Engineer: How does a small protein cover a greasy surface ringed by charged side chains? That is the problem posed by this site on LtrA, a bacterial group II intron-encoded protein.

The target sequence is: MSLLPPTKVGKLQATLHAKAKESPSYRFYALYDKMYRADLLWHAFRICQVNGGAAGVDGQTFDDIEEYGTKKWLVELAEELRTHRYHPEPVRRVHIPKAGKPGATRPLGIPTIRTRVVMTAAMLVLEPIFETDLQPC

The starting 72-residue minibinder is: QDIEEQIVEFAEELEEVIEEKDYDEEEFERLIDRIFSFLKKMRKAGYPVDSPDMIYLMHLAMIIQDNFIRNQ

Analyst: Every structure and binding effect here is inferred by computation, not observed. Each candidate changes the parent, the best binder so far.

Engineer: Take p.Ile55Val with p.His59Lys, in helix 3. Ile55 touches target Arg116 and Met119; His59 meets target Pro88, Val91 and Thr115 and hydrogen-bonds to the Glu89 backbone. Their effect on binding?

Analyst: Positive, by prediction, so both are kept. The binder shifts, Val55 adds target Pro111, and Lys59 lies against target Pro88 and Met119. A smaller branch and a flexible chain may seat the helix better, though neither earns separate credit.

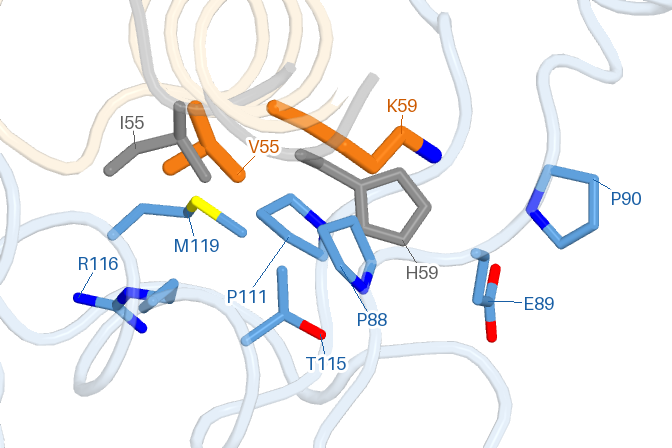
Changes p.Ile55Val and p.His59Lys near target Pro88, Pro111 and Met119, with old side chains gray, new ones orange and target residues blue. Throughout, dashed lines are the polar contacts of just the one model drawn; the text goes by what most predictions agree on, which may be fewer bonds.

Engineer: Glu15 in helix 1 touches target Val91; Met58 in helix 3 touches target Met119, Ala122 and Leu126. Is p.Glu15Asp with p.Met58Ser better, worse or the same?

Analyst: About the same, as modelled, and the parent stays. Asp15 loses contact and Ser58 retains only target Met119. The binder moves and its Lys40 gains target Phe130, perhaps compensating.

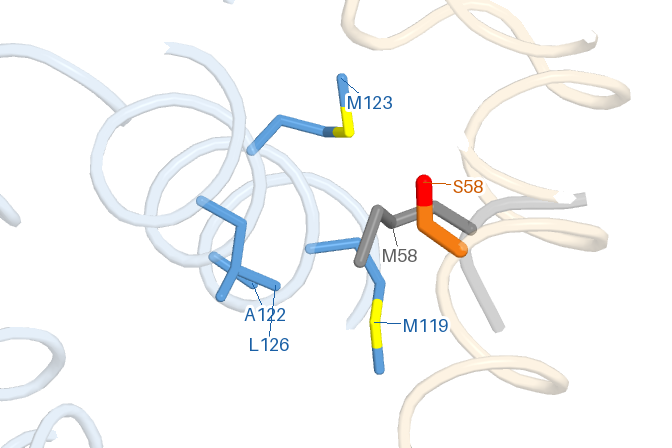
Change p.Met58Ser beside target Met119, Ala122, Met123 and Leu126.

Engineer: Leu39 in helix 2 rests on target Met123; Asp66 in helix 3 hydrogen-bonds to target Tyr32. Does p.Leu39Phe with p.Asp66Thr favour binding or disfavour it?

Analyst: Neither, the prediction suggests, so both are dropped. Phe39 finds no additional partner for its larger ring, and Thr66 has no stable contact.

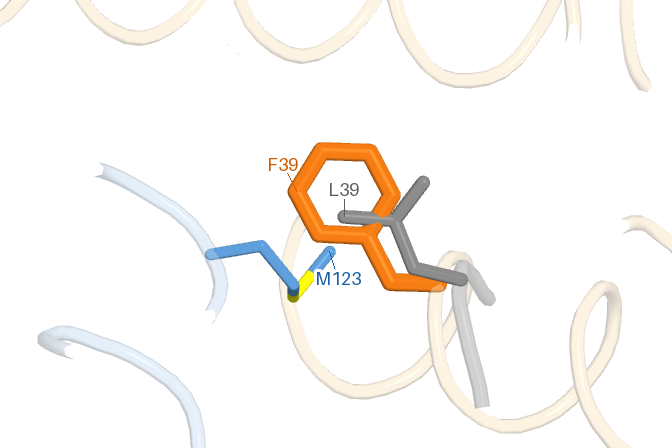
Change p.Leu39Phe beside target Met123.

Engineer: What is the effect of p.Asp33Glu with p.Asp66Glu? Asp33 in helix 2 forms a salt bridge with target Arg27, and Asp66 bonds to target Tyr32.

Analyst: Positive, as computed; this becomes the parent. Glu33 keeps the bridge and reaches target Phe130, while Glu66 only grazes target Tyr32 and Pro88. The extra methylene at 33 may add packing, but the changes are not separated.

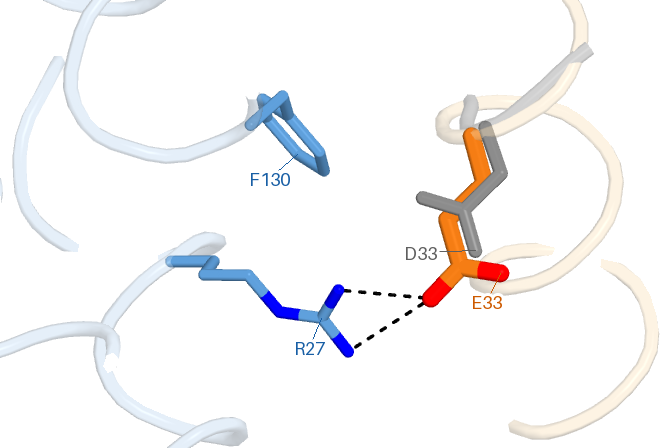
Change p.Asp33Glu with target Arg27 and Phe130.

Engineer: Glu29 in helix 2 leans on target Phe28, whose backbone bonds to Gln65 in binder helix 3. How does p.Glu29Ala with p.Gln65Ala compare with the parent?

Analyst: Worse, by prediction, and it is discarded. Ala29 loses contact; Ala65 touches target Phe28 without the hydrogen bond. Either loss could matter.

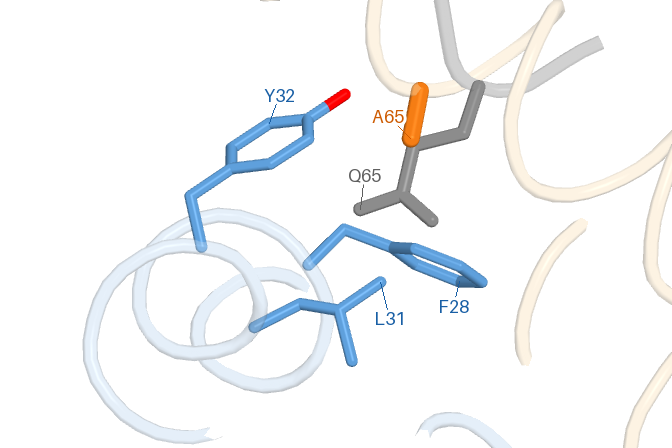
Change p.Gln65Ala near target Phe28, Leu31 and Tyr32.

Engineer: Val55 touches target Pro111, Arg116 and Met119, and Lys59 target Pro88 and Met119. Does reverting them, p.Val55Ile with p.Lys59His, favour binding?

Analyst: It disfavours predicted binding, so Val55 and Lys59 stay. Ile55 keeps the same partners and His59 regains the target Glu89 backbone, but helix 2 loses contacts with target Phe28 and Phe130. This pair probably influences how the whole binder sits.

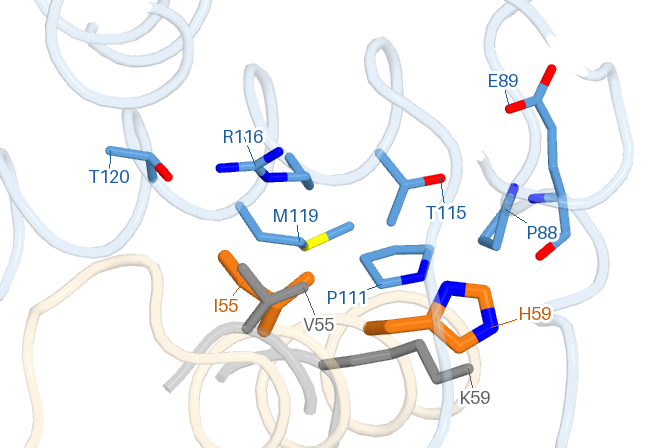
Changes p.Val55Ile and p.Lys59His near target Pro88, Glu89, Pro111 and Met119.

Engineer: Loop residue Asp50 touches target Cys48, hydrogen-bonds to target Asn51 and pairs with target Arg116. Gln65 bonds to the target Phe28 backbone. What is the effect of p.Asp50Pro with p.Gln65Lys?

Analyst: Strongly negative in the prediction, so the parent stays. No reliable bound arrangement emerges, leaving no contacts to read. Proline removes the charge and restricts the backbone, either of which might upset the loop.

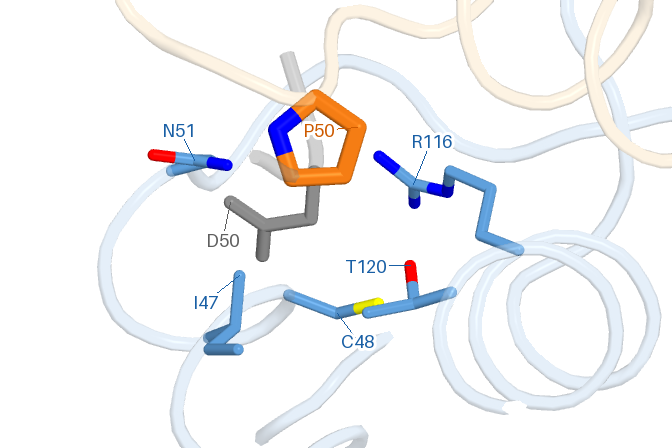
Change p.Asp50Pro near target Cys48, Asn51 and Arg116.

Engineer: Consider p.Glu12Gln, p.Met62Phe and p.Gln65Lys. Glu12 in helix 1 has no stable contact, Met62 in helix 3 touches target Leu31, Met35, Met119 and Ala122, and Gln65 has that backbone bond. Better, worse or the same?

Analyst: Better, as modelled, and all three carry forward. The binder shifts, with Phe62 among target Tyr32, Tyr86, Pro88 and Met119. Lys65 rests on target Phe28 and Gln12 stays free. A ring plausibly suits those tyrosines, though its contribution is not isolated. Lys65 is tolerated here, which points to proline as the previous candidate's problem.

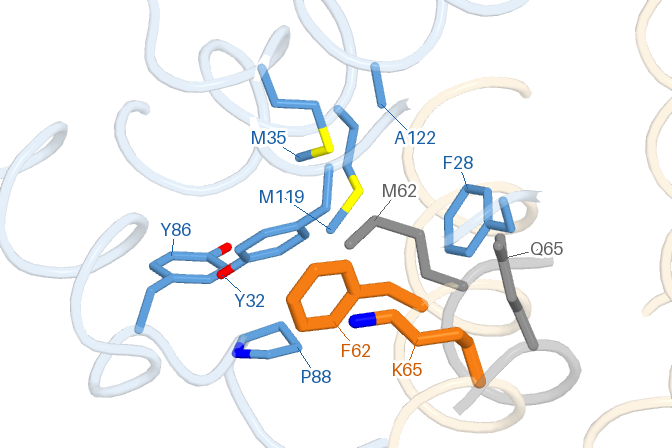
Changes p.Met62Phe and p.Gln65Lys among target Phe28, Tyr32, Tyr86 and Pro88.

Engineer: Glu29 now pairs with target Arg27, Asp50 holds target Asn51 and Arg116, and Pro52 in helix 3 touches target Pro111. Do p.Glu29Asp, p.Asp50Phe and p.Pro52Asp together favour binding or disfavour it?

Analyst: They are predicted to disfavour it heavily and are dropped. The binder cannot be placed with confidence, so contacts cannot identify the cause.

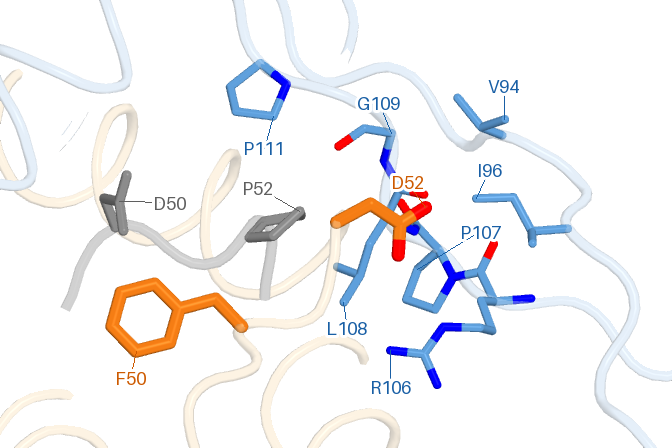
Changes p.Asp50Phe and p.Pro52Asp laid onto the parent's pose, near target Arg106, Leu108 and Pro111.

Engineer: Neither Glu20 in helix 1 nor Ile69 in helix 3 steadily touches the target. The effect of p.Glu20Ser with p.Ile69Glu?

Analyst: Neutral, as computed, and the parent stays. Neither new side chain finds a partner, probably explaining the indifference.

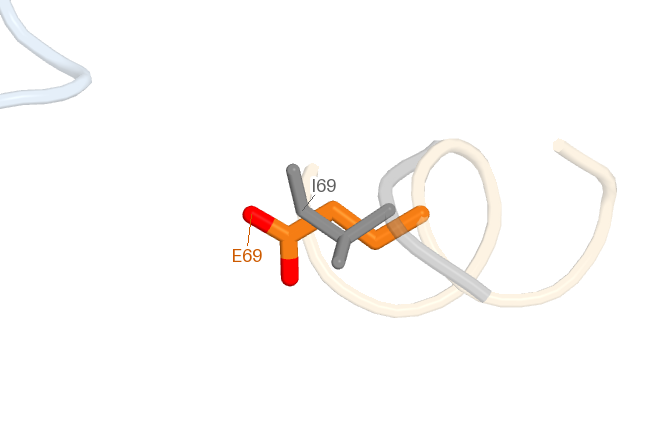
Change p.Ile69Glu, with no target residue close enough to draw.

Engineer: Glu25 in helix 2 has no stable partner, while Asp50 has target Cys48, Asn51 and Arg116. Is p.Glu25Lys with p.Asp50Phe better, worse or the same?

Analyst: About the same, by prediction, and not adopted. Lys25 brushes target Tyr29, and Phe50 lies against target Ile47 and Asn51. New packing might offset the lost polar bonds in this particular combination.

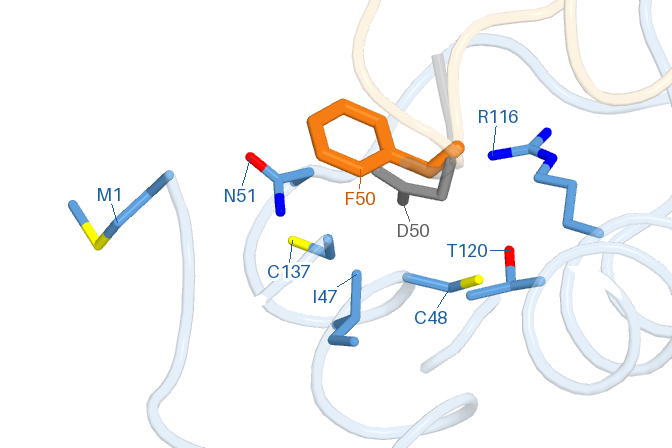
Change p.Asp50Phe near target Ile47, Asn51 and Arg116.

Engineer: Does p.Asp50Phe favour binding alongside p.Met54Gln? Asp50 has those same partners, and Met54 in helix 3 touches target Met123.

Analyst: The pair strongly disfavours modelled binding and is discarded. No dependable placement emerges. Losing the loop's polar bonds and a greasy contact together may be too costly.

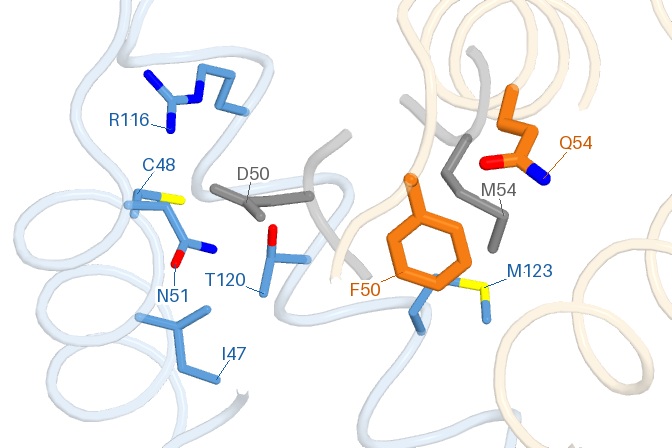
Changes p.Asp50Phe and p.Met54Gln laid onto the parent's pose, near target Asn51, Arg116 and Met123.

Engineer: Glu5 in helix 1 pairs with target Lys101; Phe68 in helix 3 has no lasting contact. What is the effect of p.Glu5Asp with p.Phe68Tyr?

Analyst: Neutral in the prediction, so the parent stays. Asp5 pairs with both target Lys98 and Lys101, and Tyr68 remains free. The extra bridge may add little because water competes for those charges.

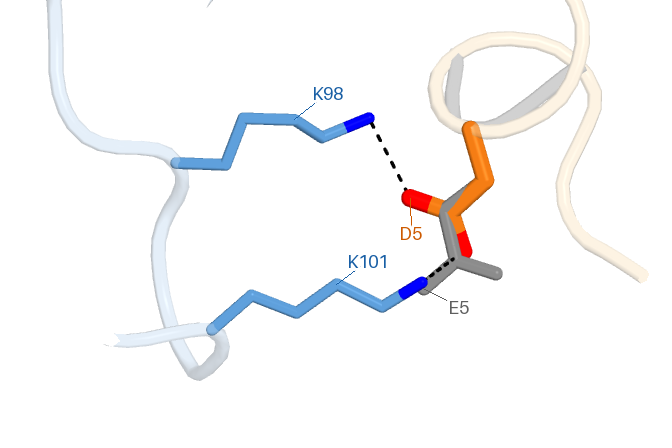
Change p.Glu5Asp with target Lys98 and Lys101.

Engineer: How does p.Glu29Asp with p.Asp50Phe compare with the parent, where the old residues bridge to target Arg27 and Arg116 respectively?

Analyst: Far worse, as computed, and it is dropped. Again there is no trustworthy bound structure, so this collapse does not require a change at binder Pro52.

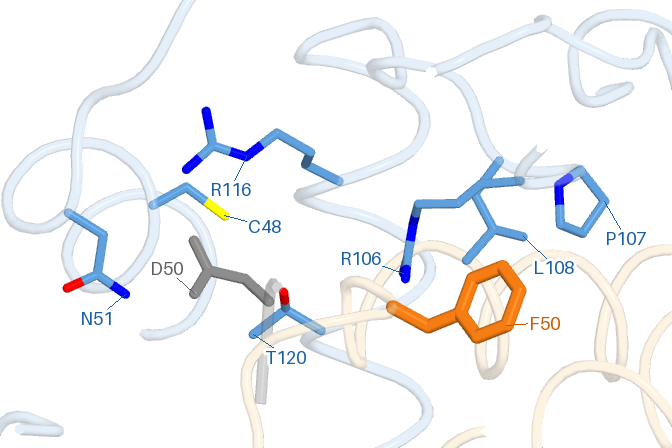
Change p.Asp50Phe laid onto the parent's pose, near target Cys48, Asn51 and Arg116.

Engineer: And p.Glu29Asp with p.Pro52Asp, replacing the partners of target Arg27 and Pro111? Does that favour binding or disfavour it?

Analyst: Neither, it seems from the prediction; the parent stays. Asp29 loses its bridge and Asp52 only skims the target around Pro111. Asp50 loses its bridge too, but gains target Ile47 and Thr120. Adding p.Asp50Phe to this pair gives the earlier, far worse triple, implicating that change, though the lost bridge alone cannot explain it.

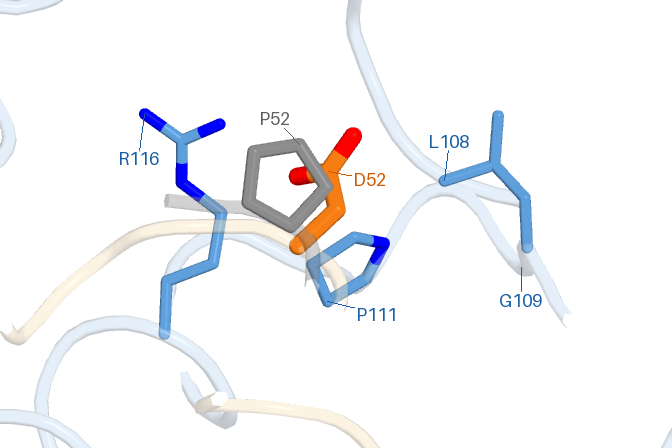
Change p.Pro52Asp near target Leu108, Gly109, Pro111 and Arg116.

Engineer: What is the effect of p.Asp50Phe with p.Ile69Glu? Asp50 holds target Cys48, Asn51 and Arg116, and Ile69 is unengaged.

Analyst: Strongly negative, as modelled, and neither is kept. Phe50 meets target Ile47 and Asn51, Glu69 stays free, and binder Leu39 and Leu60 lose target Met123 and Val91. Phenylalanine is the likelier culprit, but its contacts match those in the neutral p.Glu25Lys candidate, so they do not explain the difference.

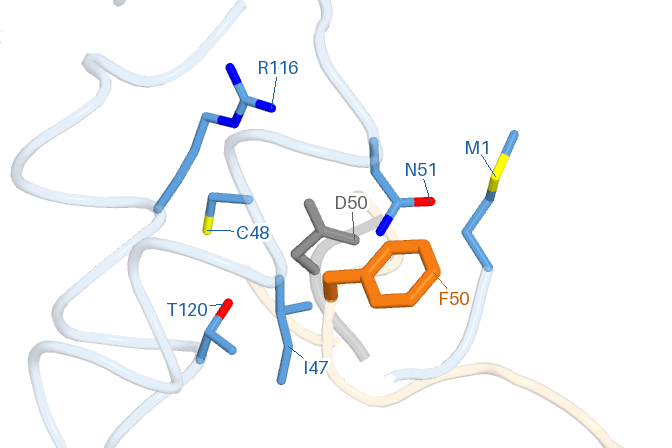
Change p.Asp50Phe beside target Ile47, Cys48, Asn51 and Arg116.

Engineer: Which design is best overall?

Analyst: The one carrying p.Glu12Gln, p.Asp33Glu, p.Ile55Val, p.His59Lys, p.Met62Phe, p.Gln65Lys and p.Asp66Glu. It is predicted to bind far better than the start, with a confidently modelled interface.

Its sequence is: QDIEEQIVEFAQELEEVIEEKDYDEEEFERLIERIFSFLKKMRKAGYPVDSPDMVYLMKLAFIIKENFIRNQ

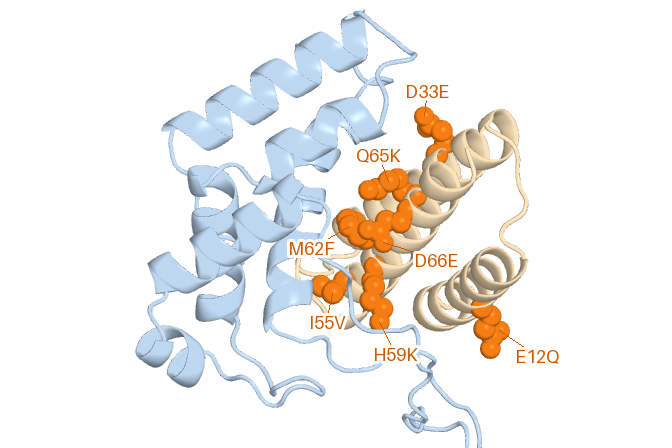
The final complex, target pale blue and binder pale orange, with side chains that differ from the start as orange spheres.

Engineer: What does this target want from a binder?

Analyst: The predictions favour a largely nonpolar helix 3 face over target Met119. That means compact Val55 together with flexible Lys59, which reaches the backbone of target Glu89 and Pro90, and aromatic Phe62 beside target Tyr32 and Tyr86. These gains come in groups, so individual credit remains uncertain. Binder Phe36 covers target Phe28, Leu126 and Phe130, while binder Leu39, Val49, Met54 and Met58 surround target Met123.

Around that core, the favoured design matches charges: binder Glu29 with target Arg27, binder Arg43 with target Glu127, and binder Asp50 with target Arg116. Aspartate is the safest choice at 50, since candidates with proline or phenylalanine there fare far worse, with one neutral exception. The predictions also discourage restoring Ile55 with His59, or trimming both 29 and 65 to alanine, and they show little gain from changing unengaged positions 20, 68 and 69.